Designing an antibody Fv against a Deinococcus ArsR-type protein

The target was an HTH arsR-type domain-containing protein from Deinococcus: MGTTTEHQIEFIPSETFNLLKAITHEIRYEILSILAHREACVCDLEAFLGLNQSKVSYHLGILKDAGLVKSEQRGKNSYYQLVKSPLYHLGGNLLEELMTRRLDTPLIDQNESMC

The starting Fv, numbered sequentially along its heavy (H:) and light (L:) chains, was: VH: QVQLVQSGAEVKKPGSSVKVSCKASGGSLSKALLSWVRQAPGQGLEWMGWIFTVLDLINYAQKFQGRVIITADESSNTAYMELNSLKSEDTAVYYCAKGRSRGDADDDDYFGNAMAIWGQGTMVTVSS VL: DIVLTQTPLSLPVSLGDQASISCRSSQSFSEDDDDDRLHWYLQKPGQSPKLLIYKVSNRASGVPDRFSGSGSGTDFTLKISRVEAEDLGVYFCSQRYSFYWITFGAGTKLELK

Computed backbone of the complex, before any changes:
Amino acid sequence: MGTTTEHQIEFIPSETFNLLKAITHEIRYEILSILAHREACVCDLEAFLGLNQSKVSYHLGILKDAGLVKSEQRGKNSYYQLVKSPLYHLGGNLLEELMTRRLDTPLIDQNESMC
Amino acid sequence: QVQLVQSGAEVKKPGSSVKVSCKASGGSLSKALLSWVRQAPGQGLEWMGWIFTVLDLINYAQKFQGRVIITADESSNTAYMELNSLKSEDTAVYYCAKGRSRGDADDDDYFGNAMAIWGQGTMVTVSS
Amino acid sequence: DIVLTQTPLSLPVSLGDQASISCRSSQSFSEDDDDDRLHWYLQKPGQSPKLLIYKVSNRASGVPDRFSGSGSGTDFTLKISRVEAEDLGVYFCSQRYSFYWITFGAGTKLELK
Repeated sequence: MGTTTEHQIEFIPSETFNLLKAITHEIRYEILSILAHREACVCDLEAFLGLNQSKVSYHLGILKDAGLVKSEQRGKNSYYQLVKSPLYHLGGNLLEELMTRRLDTPLIDQNESMC
Repeated sequence: QVQLVQSGAEVKKPGSSVKVSCKASGGSLSKALLSWVRQAPGQGLEWMGWIFTVLDLINYAQKFQGRVIITADESSNTAYMELNSLKSEDTAVYYCAKGRSRGDADDDDYFGNAMAIWGQGTMVTVSS
Repeated sequence: DIVLTQTPLSLPVSLGDQASISCRSSQSFSEDDDDDRLHWYLQKPGQSPKLLIYKVSNRASGVPDRFSGSGSGTDFTLKISRVEAEDLGVYFCSQRYSFYWITFGAGTKLELK
């Protein structure tokens, strides 16, 4: 009998999943799009987006924690730059995870494929 | 106070081009969304495009894509809108309009980039 | 593409009347922590448009408190509690969406009966 298990299934977000969460917001997607073409200070992002500093800084923090942007202090201003390599690999990494994800099967008839 | 002063009225022939200038004073145009909006006689407002120079961002309304060119010269604090291949239906008043920069207002945000400051308008007449 | 539908297109009033102008967006662009980017402009006869209300309900500098804006999602309203002669003109709603696109409603002409 090998199919009955009571273990808890913990969803531990992969790095790829966390990148997707960080990208899928209107404001953060736009920040990434801007930074794909040039670095920007927070003040210029505020001015273009029409958002106050606390909102822009909140979203930049999420992007930074996900490894999608990096910052450099230059005098009074913090400048942000895109970190490109996670984005180059994102599509392939996502597909690989989906194709190789672990499946916990319900009670099965013992000859089924993984779903 | 920030002011936008536009170039004077123009009369053009079909097939030609027009270039309208918009000079800012009392504040920089480079750190705000600067839009061009036109109004045909007796008609409503029609957005043509904007420029945001400090981030090198530009966007054009689909209707004008390929015919309109929006530029800015930071050294003269002047924006330009050029409309090519003019037709009679391009007869309109052309406005430049600017969002607020942080330095333009004491306590206000950027107003969601609302067009807070408008030029006086430039009449462009296209006739044979 | 977003279409802003203003109603009515013409609003005849007497001075002192309350006036109400509607702007309906074909799509909602509200996100979790975003402000609606719907603005109101007044164009008086022979003048450039002027910003009246920004981000739904905020009066621009120098705009009297008889002007108020409200709404969310796809339905927005501009109200004038007591119309004065200086309020006559054409009112436009406008929306910035997806950060790159701007559209205007067709306008509502506020005029004397």

The structures and binding effects described here, however plausible, were all computed and not measured.

The first design, L:E31P/L:Y97F, was predicted to stabilize the complex. In CDR-L1, L:E31 had only grazed the target's E26 (target residues carry no prefix), whereas proline packed against I27. Position L:97 in CDR-L3 made no lasting contact either way. L:D32 gained a salt bridge to K55, while H:K31 lost its own to D44. Replacing an acid near E26 with a nonpolar ring may have helped, but neither mutation was tested alone. This design became the baseline.

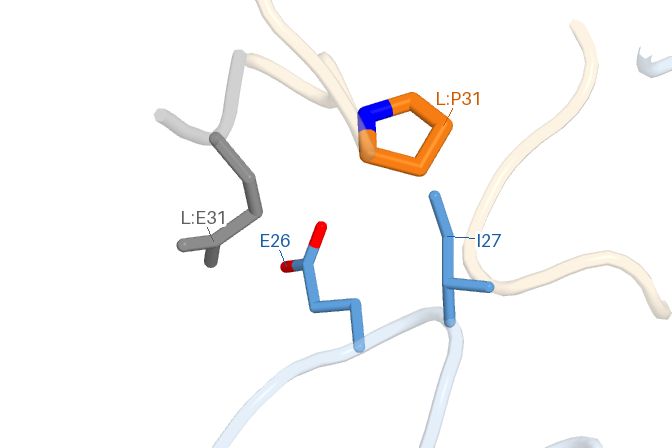
L:E31P near E26 and I27, with the old binder overlaid on the new pose, the old side chain gray, the new one orange and target residues blue. These views use one predicted model apiece and draw its polar contacts as dashes; the discussion ignores those that don't recur across predictions.

Predicted affinity after H:V54W turned out far lower. This CDR-H2 valine had rested on D44 and made a backbone hydrogen bond to R38. Tryptophan kept only the D44 contact, suggesting that its bulk disturbed the seating of the loop.

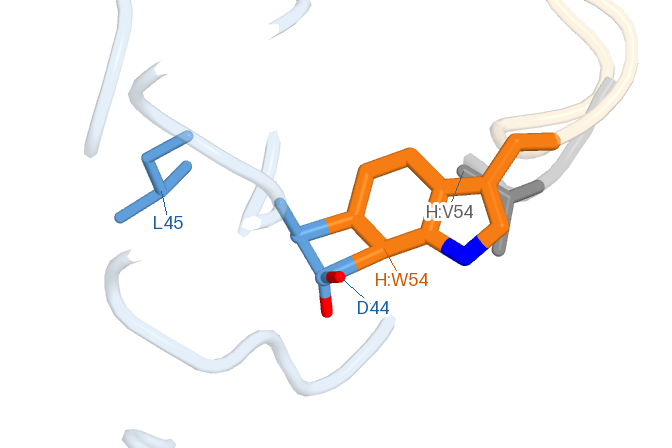
H:V54W beside D44 and L45.

Against the baseline, the H:L55Y design bound much more weakly in the model. Leucine had nestled among I34, R38, D44 and F48. Tyrosine reached A40 but left F48, and neighbouring H:D56 lost its salt bridge to R38. A compact aliphatic side chain probably fitted this site better than a long, polar-tipped ring.

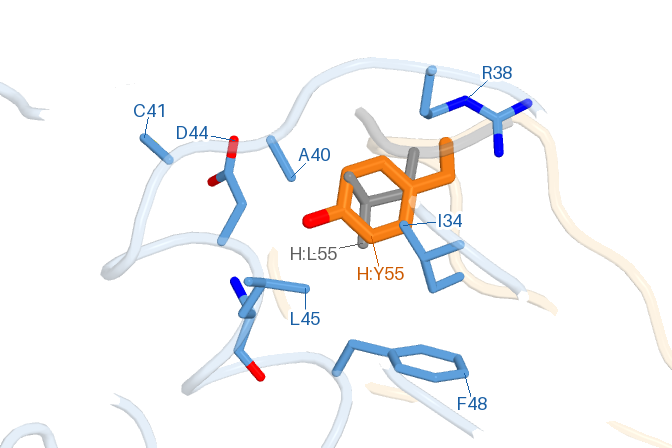
H:L55Y among I34, R38, A40, D44 and F48.

The H:L57N/H:Y110L design was expected to associate less readily than the baseline. In CDR-H2, asparagine kept leucine's contact with F48 but not with I34. In CDR-H3, leucine retained A47 but gave up tyrosine's hydrogen bond to E46 and its packing on E46 and G50. Either mutation could have been responsible.

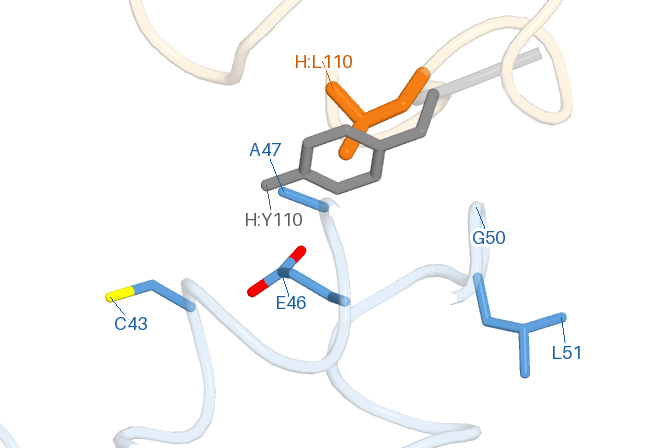
H:Y110L near E46, A47 and G50.

Introducing H:G112R/L:R96E disfavored binding in the prediction. H:G112 had brushed G50, and arginine merely brushed A47. In CDR-L3, glutamate lost the hydrogen bond from L:R96 to the F48 backbone, as expected of a side chain unable to donate to a carbonyl. H:Y110 also lost its packing, and the cost could not be assigned to one mutation.

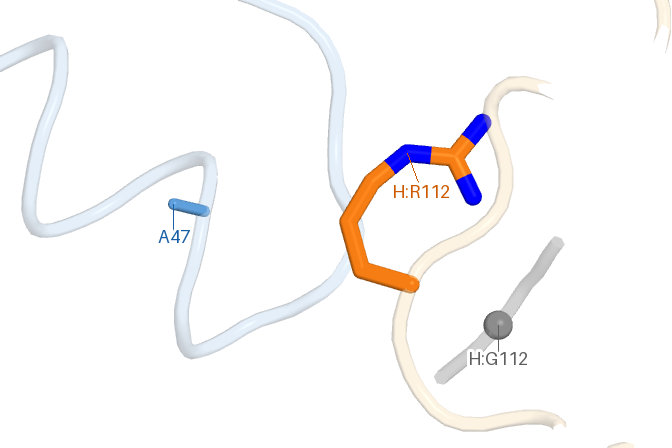
H:G112R near A47, with the old binder overlaid on the new pose.

Compared with the baseline, H:Y110S showed essentially no change in computed affinity. Serine kept none of tyrosine's contacts with E46, A47 and G50, so these apparently contributed little. That cast suspicion on H:L57N in the earlier pair. The baseline kept its tyrosine.

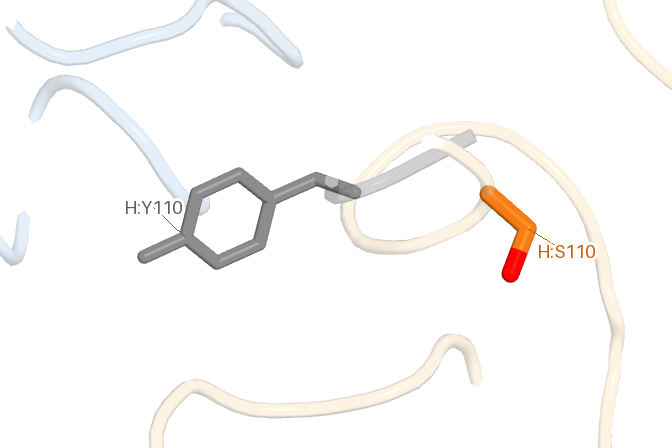
H:Y110S, with the old binder overlaid on the new pose.

H:D56E left the modelled stability of the complex about the same and was not retained. The longer acid preserved the salt bridge to R38, while the backbone hydrogen bond between H:V54 and R38 disappeared without evident cost.

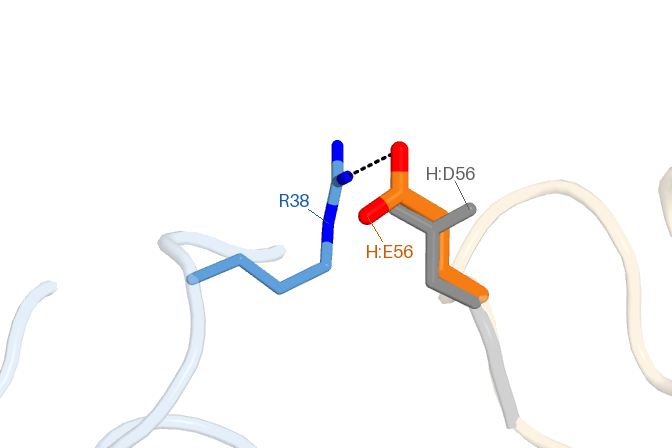
H:D56E beside R38.

Following H:T53H, predicted affinity was higher. Neither threonine nor histidine at this CDR-H2 position touched the target steadily, so direct contacts did not explain the gain. The salt bridge from H:K31 to D44 returned, perhaps reflecting an adjustment of the neighbouring loops. H:T53H joined the baseline.

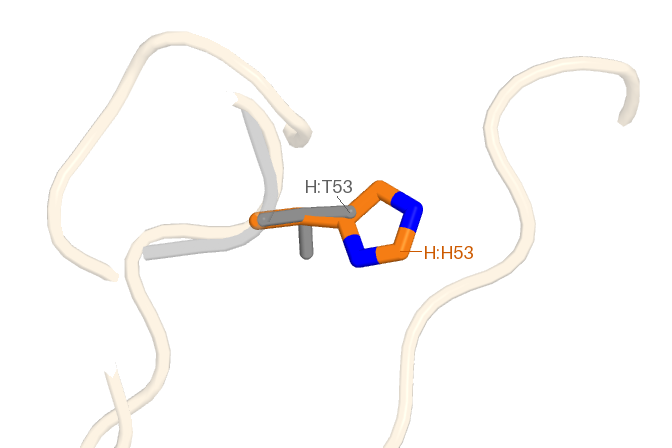
H:T53H, with no target residue near enough to be drawn.

The H:V54S/H:Y110S design and this new baseline were predicted to bind about equally. H:S54 kept the backbone bond to R38 and replaced valine's packing on D44 with a hydrogen bond, a natural role for a hydroxyl beside an acid. H:S110 only skimmed the surface that tyrosine had covered, which by now extended to L51 and N52. Neither mutation was kept.

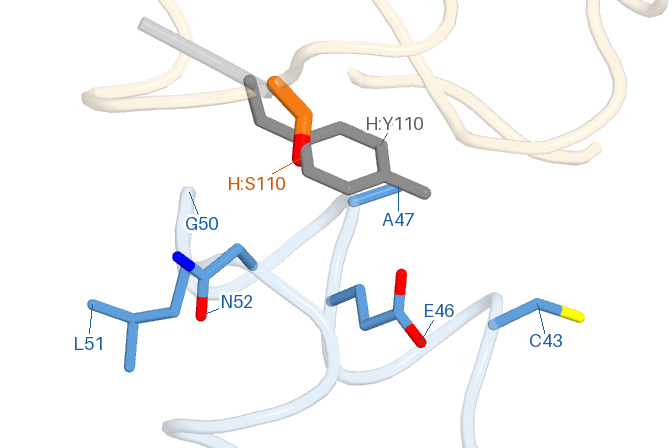
H:Y110S near E46, A47, G50, L51 and N52.

With L:S98G, the Fv was expected to associate less readily. This CDR-L3 serine had no stable target contact, and glycine scarcely reached E30. Elsewhere, H:L55 came off F48 and H:K31 lost its salt bridge to D44. Glycine may have loosened the loop and shifted the wider fit.

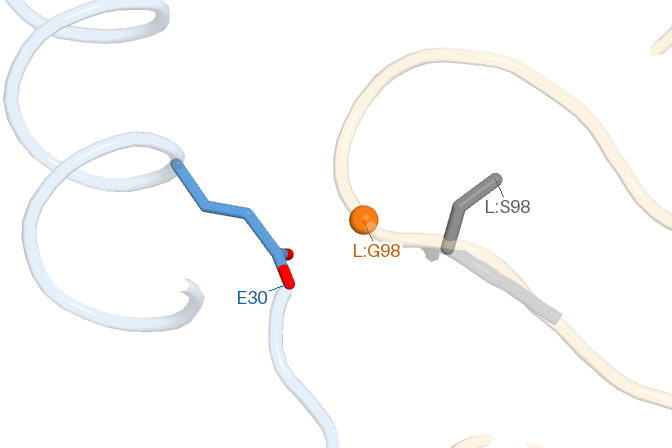
L:S98G near E30.

The pair H:K31H/L:F99L had a roughly neutral influence on predicted binding. In CDR-H1, histidine replaced the salt bridge to D44 with a hydrogen bond. In CDR-L3, phenylalanine had spanned I27, E30, F48 and L49, whereas leucine touched only E30. L:D32 gained a hydrogen bond to the target's H59, though whether this offset the lost packing was unclear. The baseline stood.

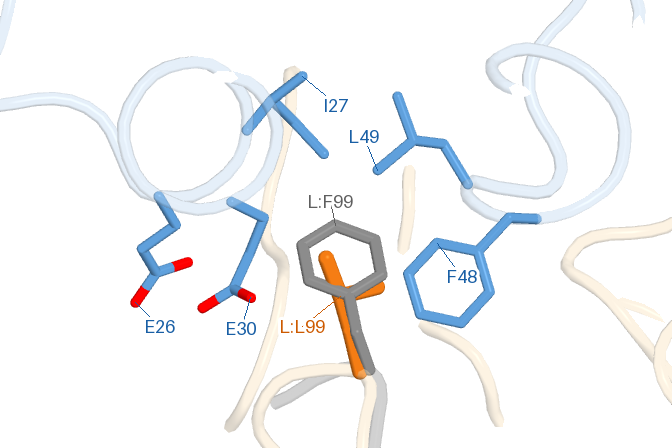
L:F99L among E26, I27, E30, F48 and L49.

Relative to the baseline, H:L57Y/L:F29L showed a loss of computed affinity. Tyrosine kept leucine's contacts with I34 and F48 and added a hydrogen bond to E30. In CDR-L1, however, L:L29 lost phenylalanine's contact with E26, and L:P31 and L:D32 came away from I27. That retreat may have outweighed the new bond, although the mutations were not separated.

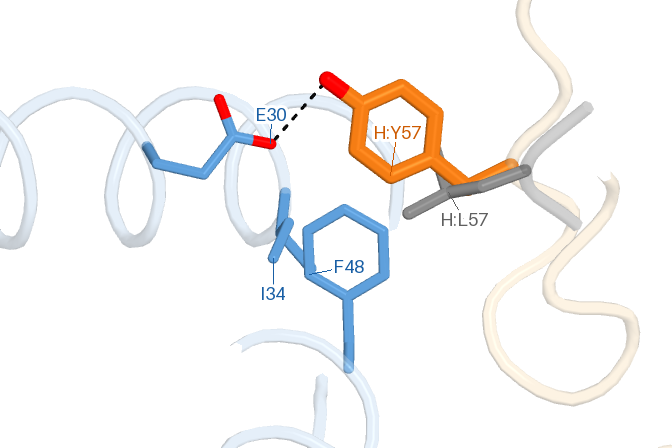
H:L57Y beside E30, I34 and F48.

H:N113D/L:R96S was predicted to destabilize the complex. H:N113 in CDR-H3 had hydrogen-bonded to the backbone of A47 and G50, and L:R96 to that of F48. Neither replacement held a steady contact. The carbonyls along this stretch probably needed donors, which aspartate lacked and serine was too short to deliver.

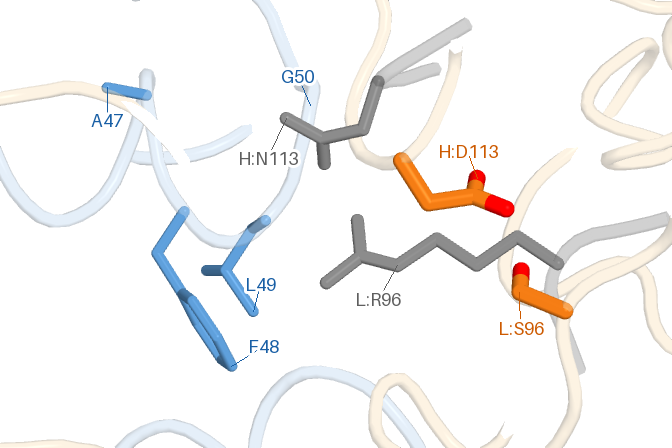
H:N113D/L:R96S near A47, F48, L49 and G50.

Modelled affinity after H:Y110S, now tried alone in the presence of H:T53H, turned out about unchanged. Serine again gave up the hydrogen bond to E46 and all the ring's packing, reinforcing the inference that this broad contact was dispensable. The mutation was not adopted.

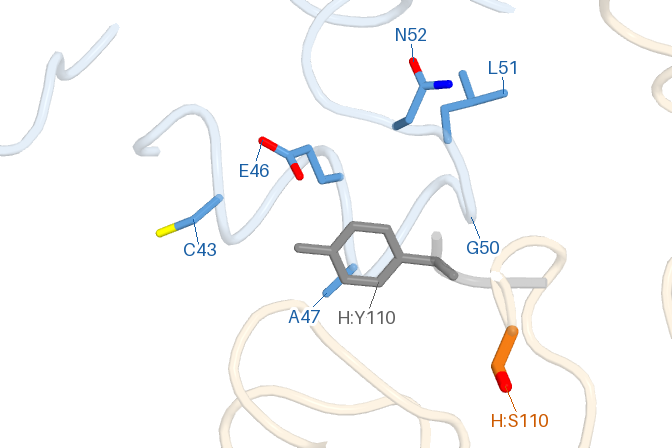
H:Y110S beside E46, A47, G50, L51 and N52.

Set against the baseline, the H:F52I design was predicted to bind far more weakly. Isoleucine in this CDR-H2 position still touched A47 and F48, as phenylalanine had, but H:L33 and H:L55 both lost F48, and H:K31 lost its salt bridge. The flat ring may have organized the hydrophobic cluster around F48 in a way that a branched side chain could not.

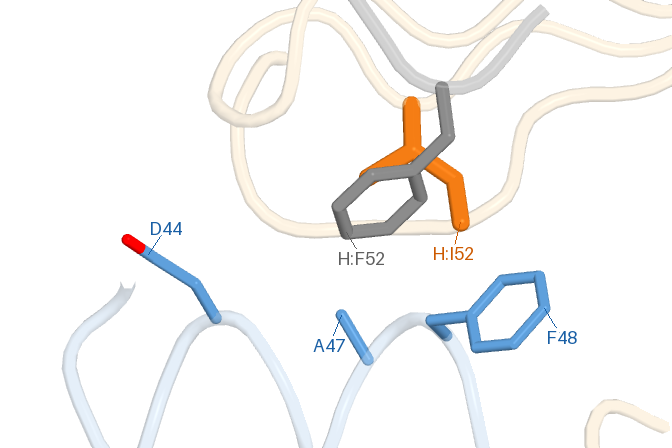
H:F52I near D44, A47 and F48.

The H:R102K design was expected to associate about as readily as the baseline. Lysine preserved this CDR-H3 position's salt bridge to E46, suggesting that either positive side chain would serve. Arginine stayed.

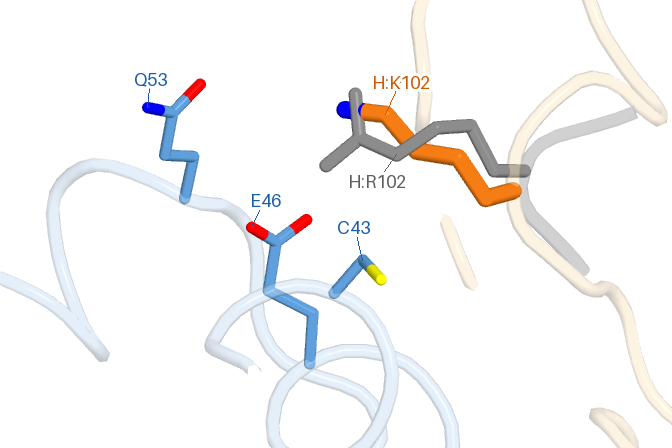
H:R102K near C43, E46 and Q53.

On its own, L:F99L strongly disfavored binding in the model. Leucine kept E30 and L49 but lost I27 and F48, while H:L55 also left F48 and H:K31 lost its salt bridge. New polar contacts from CDR-L1 to the target's H25 and K55 apparently did not compensate. The ring's value seemed to depend on context, since the same mutation had been tolerated alongside H:K31H, a difference the contacts did not clearly explain.

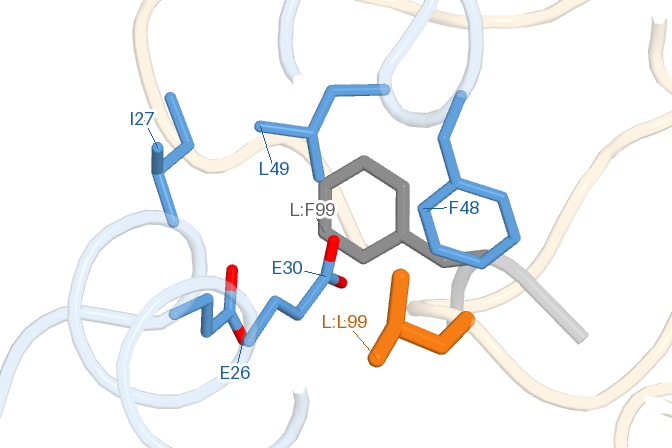
L:F99L beside I27, E30, F48 and L49.

The design with the best predicted binding therefore carried H:T53H/L:E31P/L:Y97F: VH: QVQLVQSGAEVKKPGSSVKVSCKASGGSLSKALLSWVRQAPGQGLEWMGWIFHVLDLINYAQKFQGRVIITADESSNTAYMELNSLKSEDTAVYYCAKGRSRGDADDDDYFGNAMAIWGQGTMVTVSS VL: DIVLTQTPLSLPVSLGDQASISCRSSQSFSPDDDDDRLHWYLQKPGQSPKLLIYKVSNRASGVPDRFSGSGSGTDFTLKISRVEAEDLGVYFCSQRFSFYWITFGAGTKLELK

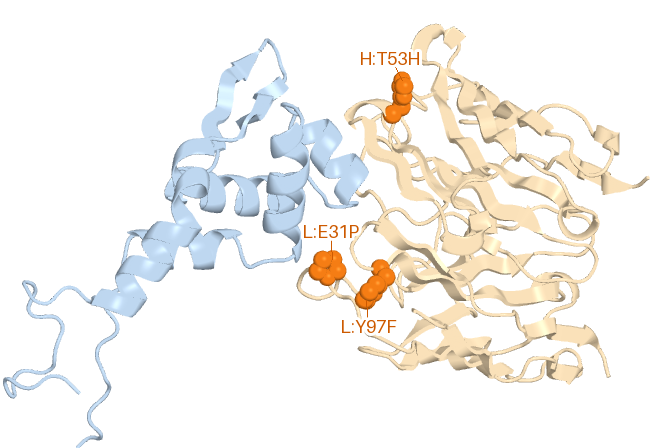
The whole final complex, with the target pale blue, the binder pale orange and side chains that differ from the start as orange spheres.

Overall, the predictions favored a hydrophobic enclosure for the target's F48, built from H:L33, H:W50, H:F52, H:L55, H:L57 and L:F99 and extending to I27 and I34. They preferred phenylalanine at H:52, leucine at H:55 and, with H:K31 present, phenylalanine at L:99. Paired mutations also pointed to hydrogen-bond donors at H:113 and L:96, facing the backbone from A47 to G50. The predicted gains came from the margins, with histidine at H:53 and with proline at L:31 accompanied by phenylalanine at L:97.

The predictions accepted either acid at H:56 opposite R38, arginine or lysine at H:102 opposite E46, a small residue at H:54, and serine in place of H:Y110. They argued against large aromatics at H:54 and H:55, glycine at L:98, and removal of the donors to the target's backbone.